# Side-chain recognition at the surface of a HicB-like antitoxin

A surface that mixes carboxylates with aromatic and aliphatic groups poses an awkward chemical problem: a partner must cover the nonpolar parts while compensating any polar group it strips of water. Such a site, built from helix, strand and loop, was presented by a HicB-like antitoxin domain-containing protein from Actinomycetota.

Target sequence: MTDAERYLILIEGGPPSNYSAWSPDLLGCVATGDTINQTVAEMRDAIAFHLEGLAADGDPIPDPTGPGVYIEQHAAVAA

The starting design, an 84-residue minibinder, faced it with helices 1 and 4.

Starting sequence: SKAIQKSLYEEVGGRMLNIIESEDEEYVKFKERNPKKMDELVRLRNKIRETAKTDAEKHREYKRQFGHVMYQLAKILAEELKKQ

Predicted complex (target, then binder):
């Protein structure tokens, strides 16, 4: 399990809109994608880059909540 | 304990997702207070788009730099929201 996978990912959205991801563990770390799978991949890249930025700035690395991807589909039933 | 911070981080995350494109008054005011970082963020977004199919190493490098500027802006925004 990579360090990036330890951070919780929350995903919102759905057709006709894209998906958005954020983490309650990482301030300002966000991503988007056209599918859930793409959004998870983009968010894991964003997390890895975010952690590199924290280290470069000398900021503390937040403790991760733990691995998980939680999805809240906001697609209206009939959209 | 980390669950207690969720609402601030959720609000910051939502605002950062829209930061470049939004024209809402609150976003415009935030961008006007942070013009150099916003200029850098837009420049990096454009570089990411330009290198997406042409240079994988530079593409990754620009994504890293973009994430760093996003984090710096997110810290500023979080501090402003705490004062409200």
């Amino acid at each position: 399990m990579t360090d990036a996978e330890r951070y919780l990912i929350l995903i919102e959205g759905g057709p006709p809109s894209n998906y958005s991801a954020w983490s309650p563990d990482l301030l300002g770390c966000v991503a988007t994608g056209d599918t859930i799978n793409q959004t998870v991949a983009e968010m894991r890249d964003a997390i890895a880059f975010h952690l590199e930025g924290l280290a470069a700035d000398g900021d503390p690395i937040p403790d991760p909540t733990g691995p998980g991807v939680y999805i809240e589909q906001h697609a209206a039933v009939a959209a | 304990s980390k669950a207690i911070q969720k609402s601030l981080y959720e609000e910051v995350g939502g605002r950062m997702l829209n930061i470049i494109e939004s024209e809402d008054e609150e976003y415009v005011k935030f961008k006007e207070r942070n013009p150099k970082k916003m200029d850098e963020l837009v420049r990096l977004r454009n570089k990411i788009r330009e290198t997406a199919k042409t240079d994988a190493e530079k593409h990754r490098e620009y994504k890293r730099q973009f994430g760093h500027v996003m984090y710096q802006l997110a810290k500023i925004l979080a501090e402003e929201l705490k004062k409200q």

All structures and binding outcomes here were predicted by computer, and none was measured. Each variant carried one substitution in the binder and was compared with the reference, the best design up to that point.

## Y71->M

Binder Y71, in helix 4, lay against target H50, L54 and D59 and hydrogen-bonded to D59. With methionine, computed binding fell steeply. No reliable complex emerged, probably because methionine offered neither the ring nor a hydrogen-bond donor for the carboxylate.

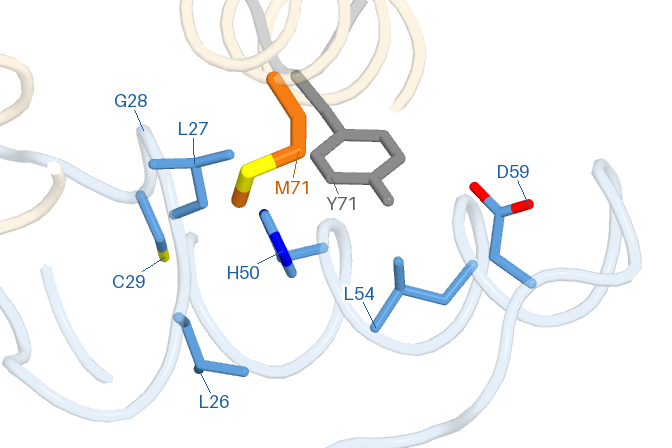
Y71->M overlaid on the reference pose, with the old side chain gray, the new one orange and target residues, including H50, L54 and D59, blue. These views use one predicted model apiece and draw its polar contacts as dashes; the description keeps to bonds found in a majority of the models.

## K6->W

In helix 1, binder K6 rested on target P24. Tryptophan made the modelled interface deteriorate badly. The binder's placement became uncertain, which suggested that a rigid indole could not fit where the flexible lysine had.

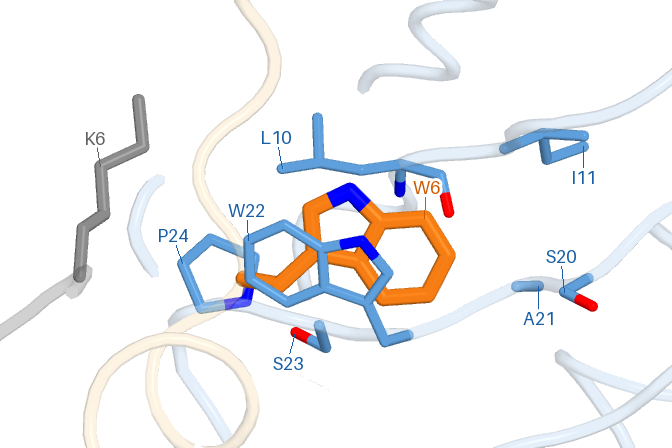
K6->W overlaid on the reference pose, near target W22, S23 and P24.

## A78->I

The methyl group of binder A78, in helix 4, touched L27 in the target loop. Computed binding dropped sharply with isoleucine. No dependable pose remained; the branched side chain may have held the helix away from the loop.

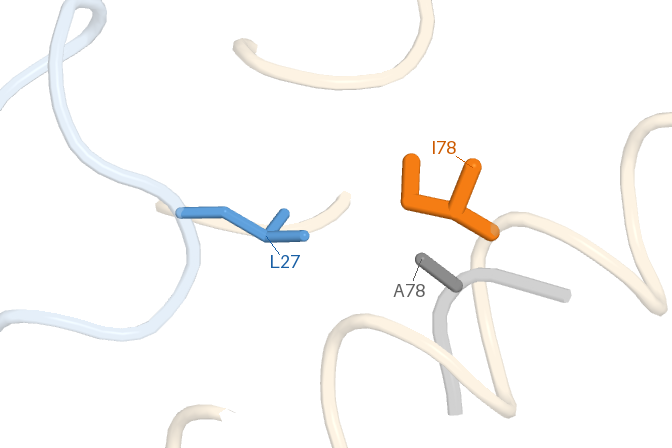
A78->I beside target L27.

## K75->L

Binder K75, a turn earlier in helix 4, formed a salt bridge with target D59. When leucine replaced it, the modelled interface deteriorated severely. The chains could not be docked with confidence, plausibly because the aspartate had lost its countercharge.

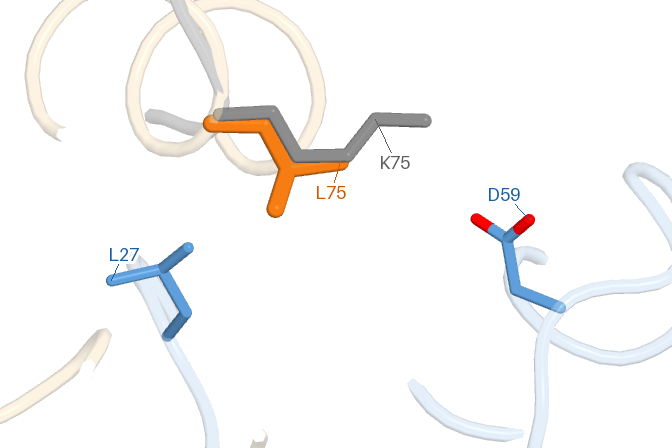
K75->L on the reference pose, with target L27 and D59.

## Q72->N

Binder Q72, also in helix 4, only grazed target D57. Shortening it to asparagine sent computed binding far down. The variant had no trustworthy pose, a result that so faint a contact did not explain.

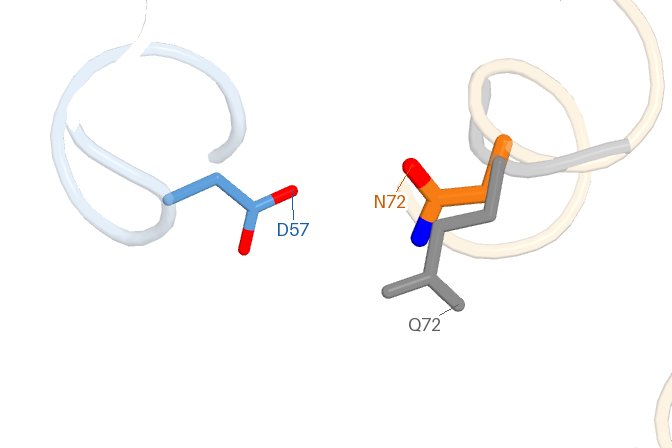
Q72->N on the reference pose, near target D57.

## R64->W

From helix 4, binder R64 leaned on target F49 and paired with E52. The modelled interface deteriorated greatly with tryptophan. No clear binding mode was found, perhaps because the indole added bulk while forfeiting the salt bridge.

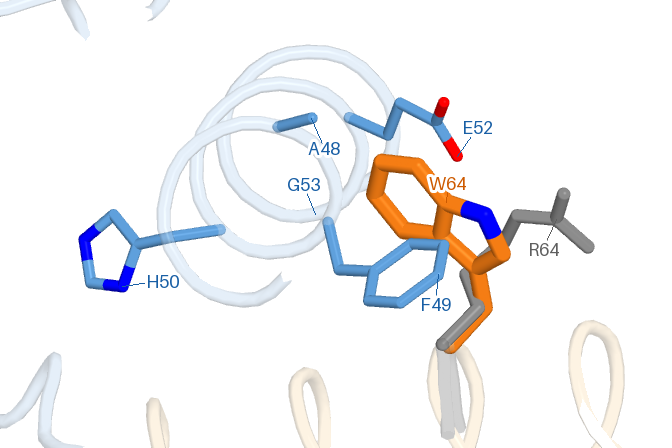
R64->W superposed on the reference pose, facing target F49, E52 and G53.

## G13->N

Binder G13, in helix 1, made only glancing contact with target V30. With asparagine, computed binding rose substantially, and this variant became the reference.

The new side chain lay against V30 and hydrogen-bonded to the backbone of target S23, L26 and G28. An amide can both donate and accept hydrogen bonds, so it probably anchored the loop through peptide groups that glycine could not reach. This apparently outweighed the loss of packing between binder Y9 and target P24, and between binder E10 and target W22.

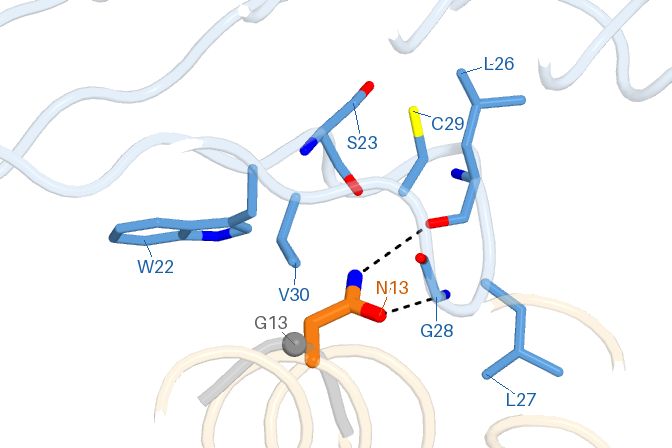
G13->N among target S23, L26, G28 and V30.

## K63->Y

Binder K63, in helix 4, formed salt bridges with target E42 and D45 and lay along D45 and F49. Tyrosine caused a large fall in computed binding. It kept that packing and hydrogen-bonded to the E42 backbone, but the salt bridges vanished, as did the packing of binder H68 against target D57. A neutral hydroxyl seemed a poor substitute for a cation beside clustered acids.

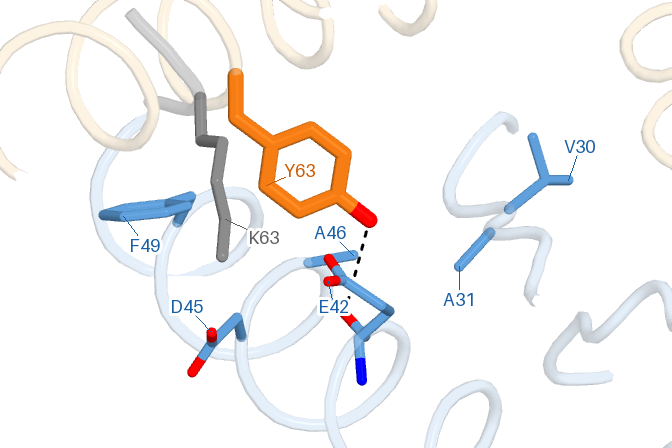
K63->Y with target E42, D45 and F49.

## Y71->K

In the reference, binder Y71 contacted target H50 and L54 and hydrogen-bonded to D59. The modelled interface deteriorated with lysine. The new residue touched target H50, G53 and L54 and formed salt bridges with D57 and D59, while binder H68 lost its hydrogen bond and packing with D57. Lysine may have competed for that aspartate while filling the space less well than a ring.

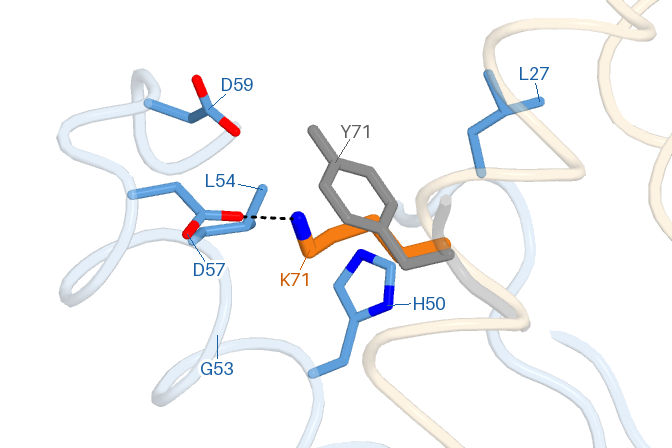
Y71->K amid target H50, L54, D57 and D59.

## G67->V

Binder G67, in helix 4, had no persistent contact with the target. Valine improved the modelled interface and was carried forward with N13 in the new reference.

Its side chain nestled against A46, F49 and H50 of the target helix, and the packing of binder H68 moved from target D57 to G53. The likely gain was the filling of a largely nonpolar gap, although replacing a flexible glycine may also have steadied the binder helix.

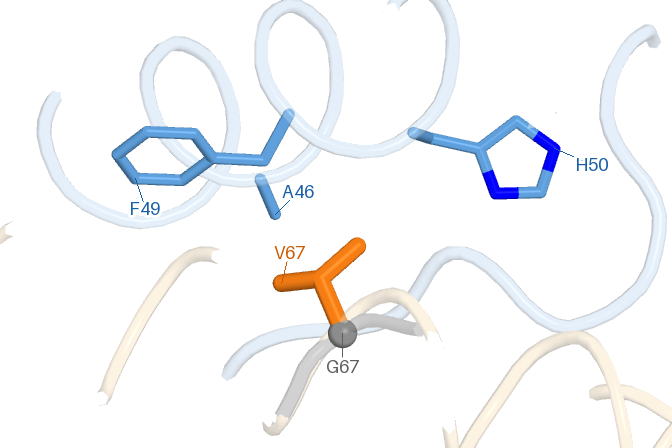
G67->V opposite target A46, F49 and H50.

## L17->P

Binder L17, in helix 1, sat against the target strand residues S20 and V30. Computed binding went down with proline. Those contacts survived, while binder M16 gained packing against V30 and binder N13 lost it. Proline lacks a backbone NH and may have distorted the helix a turn from that asparagine.

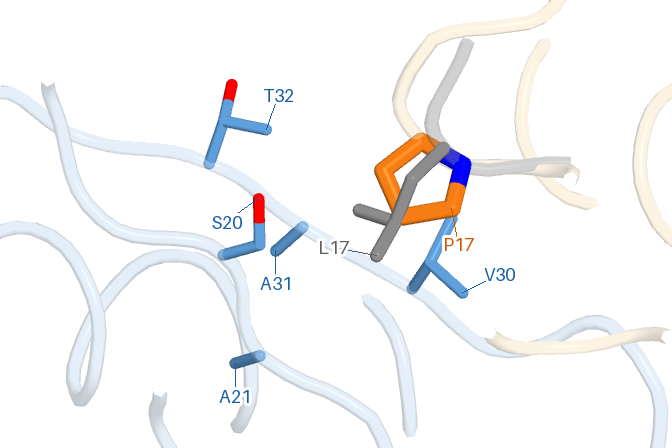
L17->P next to target S20, V30 and T32.

## K63->V

Binder K63 still paired with target E42 and D45 and touched F49. On substitution with valine, the modelled interface deteriorated drastically. No convincing complex was predicted. Since both a small aliphatic residue and a large aromatic one fared poorly here, the missing charge was the likeliest common cause.

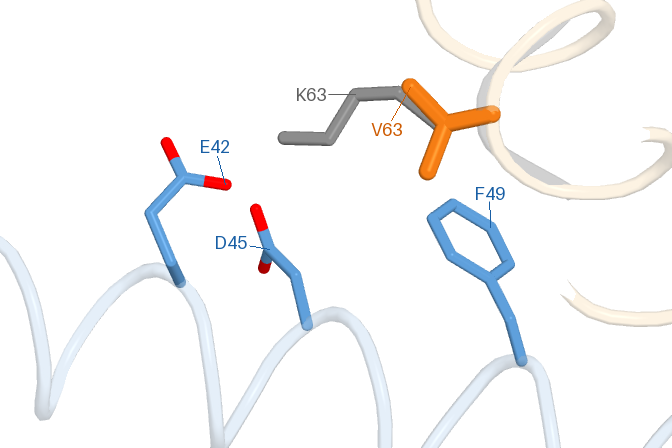
K63->V laid onto the reference pose, with target E42, D45 and F49.

## R60->W

Binder R60, in helix 4, also bordered target F49. Tryptophan lowered computed binding by a wide margin. The binder shifted on the target, and the indole found no lasting contact. A flexible cation may have suited the edge of this acidic helix better than a broad ring.

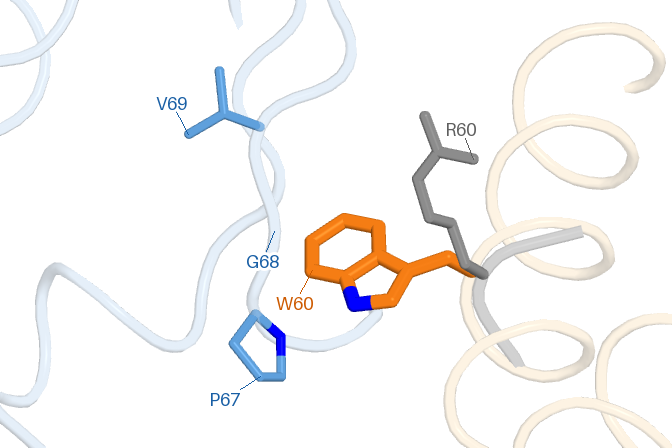
R60->W with the reference binder laid onto the variant's pose, showing target P67, G68 and V69.

## M16->L

Binder M16, in helix 1, brushed target G28 and V30. With leucine, the modelled interface deteriorated. The new side chain made firmer contact with G28, so the contacts alone did not account for the decline.

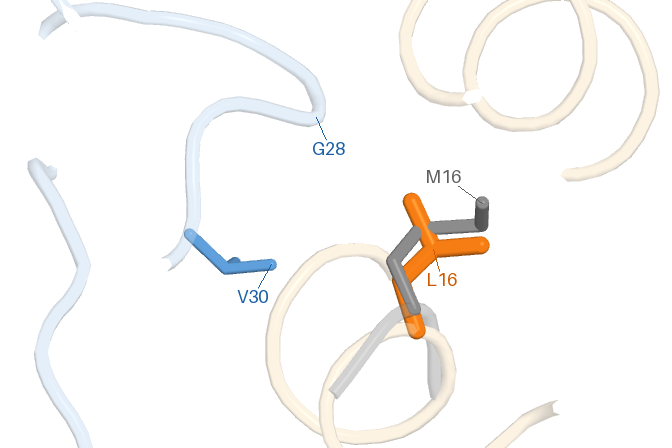
M16->L alongside target G28 and V30.

## L17->T

The leucine at binder position 17 covered target S20 and V30. Exchanging it for threonine brought computed binding down heavily. The pose became unreliable. Threonine, like proline, has less reach and a lower helix propensity than leucine, and either property could have mattered.

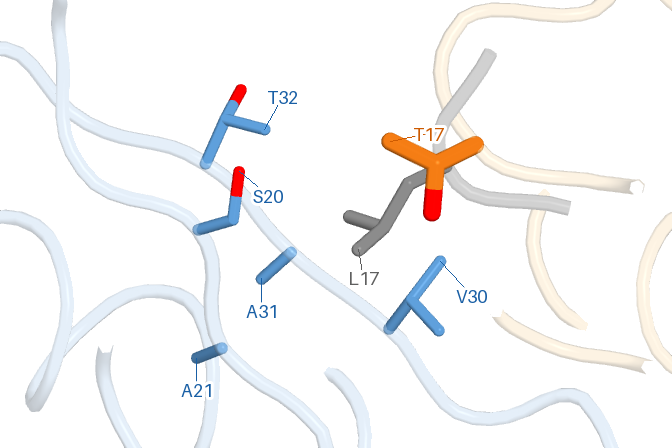
L17->T overlaid on the reference pose, by target S20, V30 and T32.

## H68->R

Binder H68, in helix 4, lay over target G53 and hydrogen-bonded to D57. Computed binding was essentially unchanged with arginine, and the reference kept histidine. Arginine preserved the G53 contact and formed a salt bridge with D57, while binder K63 gained packing against target D45. Either polar partner appeared to satisfy D57.

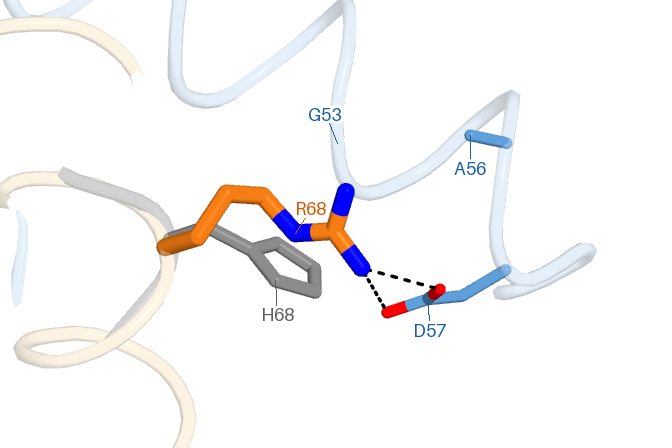
H68->R near target G53, A56 and D57.

## A74->H

Binder A74, in helix 4, abutted target L27. Histidine produced a severe deterioration of the modelled interface. The binder could not be placed reliably, and, as at position 78, crowding against the target leucine was a plausible cause.

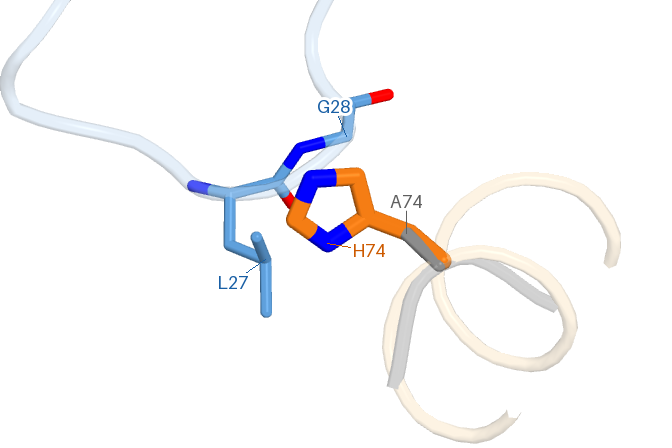
A74->H superposed on the reference pose, beside target L27 and G28.

## The design with G13->N and G67->V

The best design overall combined G13->N and G67->V. Its interface was predicted with confidence, and its computed binding stood far above that of the start.

Final sequence: SKAIQKSLYEEVNGRMLNIIESEDEEYVKFKERNPKKMDELVRLRNKIRETAKTDAEKHREYKRQFVHVMYQLAKILAEELKKQ

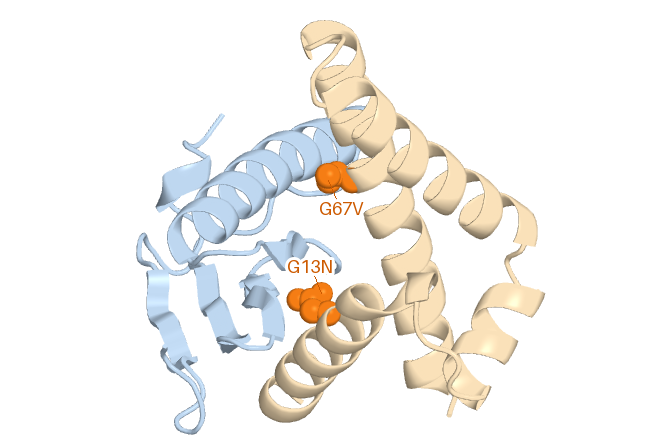
The final complex, with the target pale blue, the binder pale orange and the side chains from G13->N and G67->V as orange spheres.

## What the target asked of a binder

At the target's loop and strands, the predictions favored asparagine at binder position 13, bonding to the backbone of target S23, L26 and G28. They also preferred leucine at 17 over proline or threonine, and methionine at 16 over leucine. Target L27 was surrounded by binder Y9, V12, A74 and A78; the first two were never varied, and both alanines outperformed the larger residues tried.

Along the target helix, the predictions favored a packed center bordered by cations. Binder V67 supplied a compact hydrophobe against target A46, F49 and H50, while binder Y71 offered a ring to H50 and L54 and a hydroxyl to D59. Around them, binder K63 paired with target E42 and D45, binder R64 with E52, and binder K75 with D57 and D59. Position 68 accepted histidine or arginine.

The predictions disfavored trading those salt bridges for neutral side chains, placing tryptophan at binder position 6 or 60, and shortening binder Q72. Added volume raised computed binding only where it replaced glycine and matched the surface opposite: an amide facing loop backbone, and a small hydrocarbon facing a largely nonpolar patch.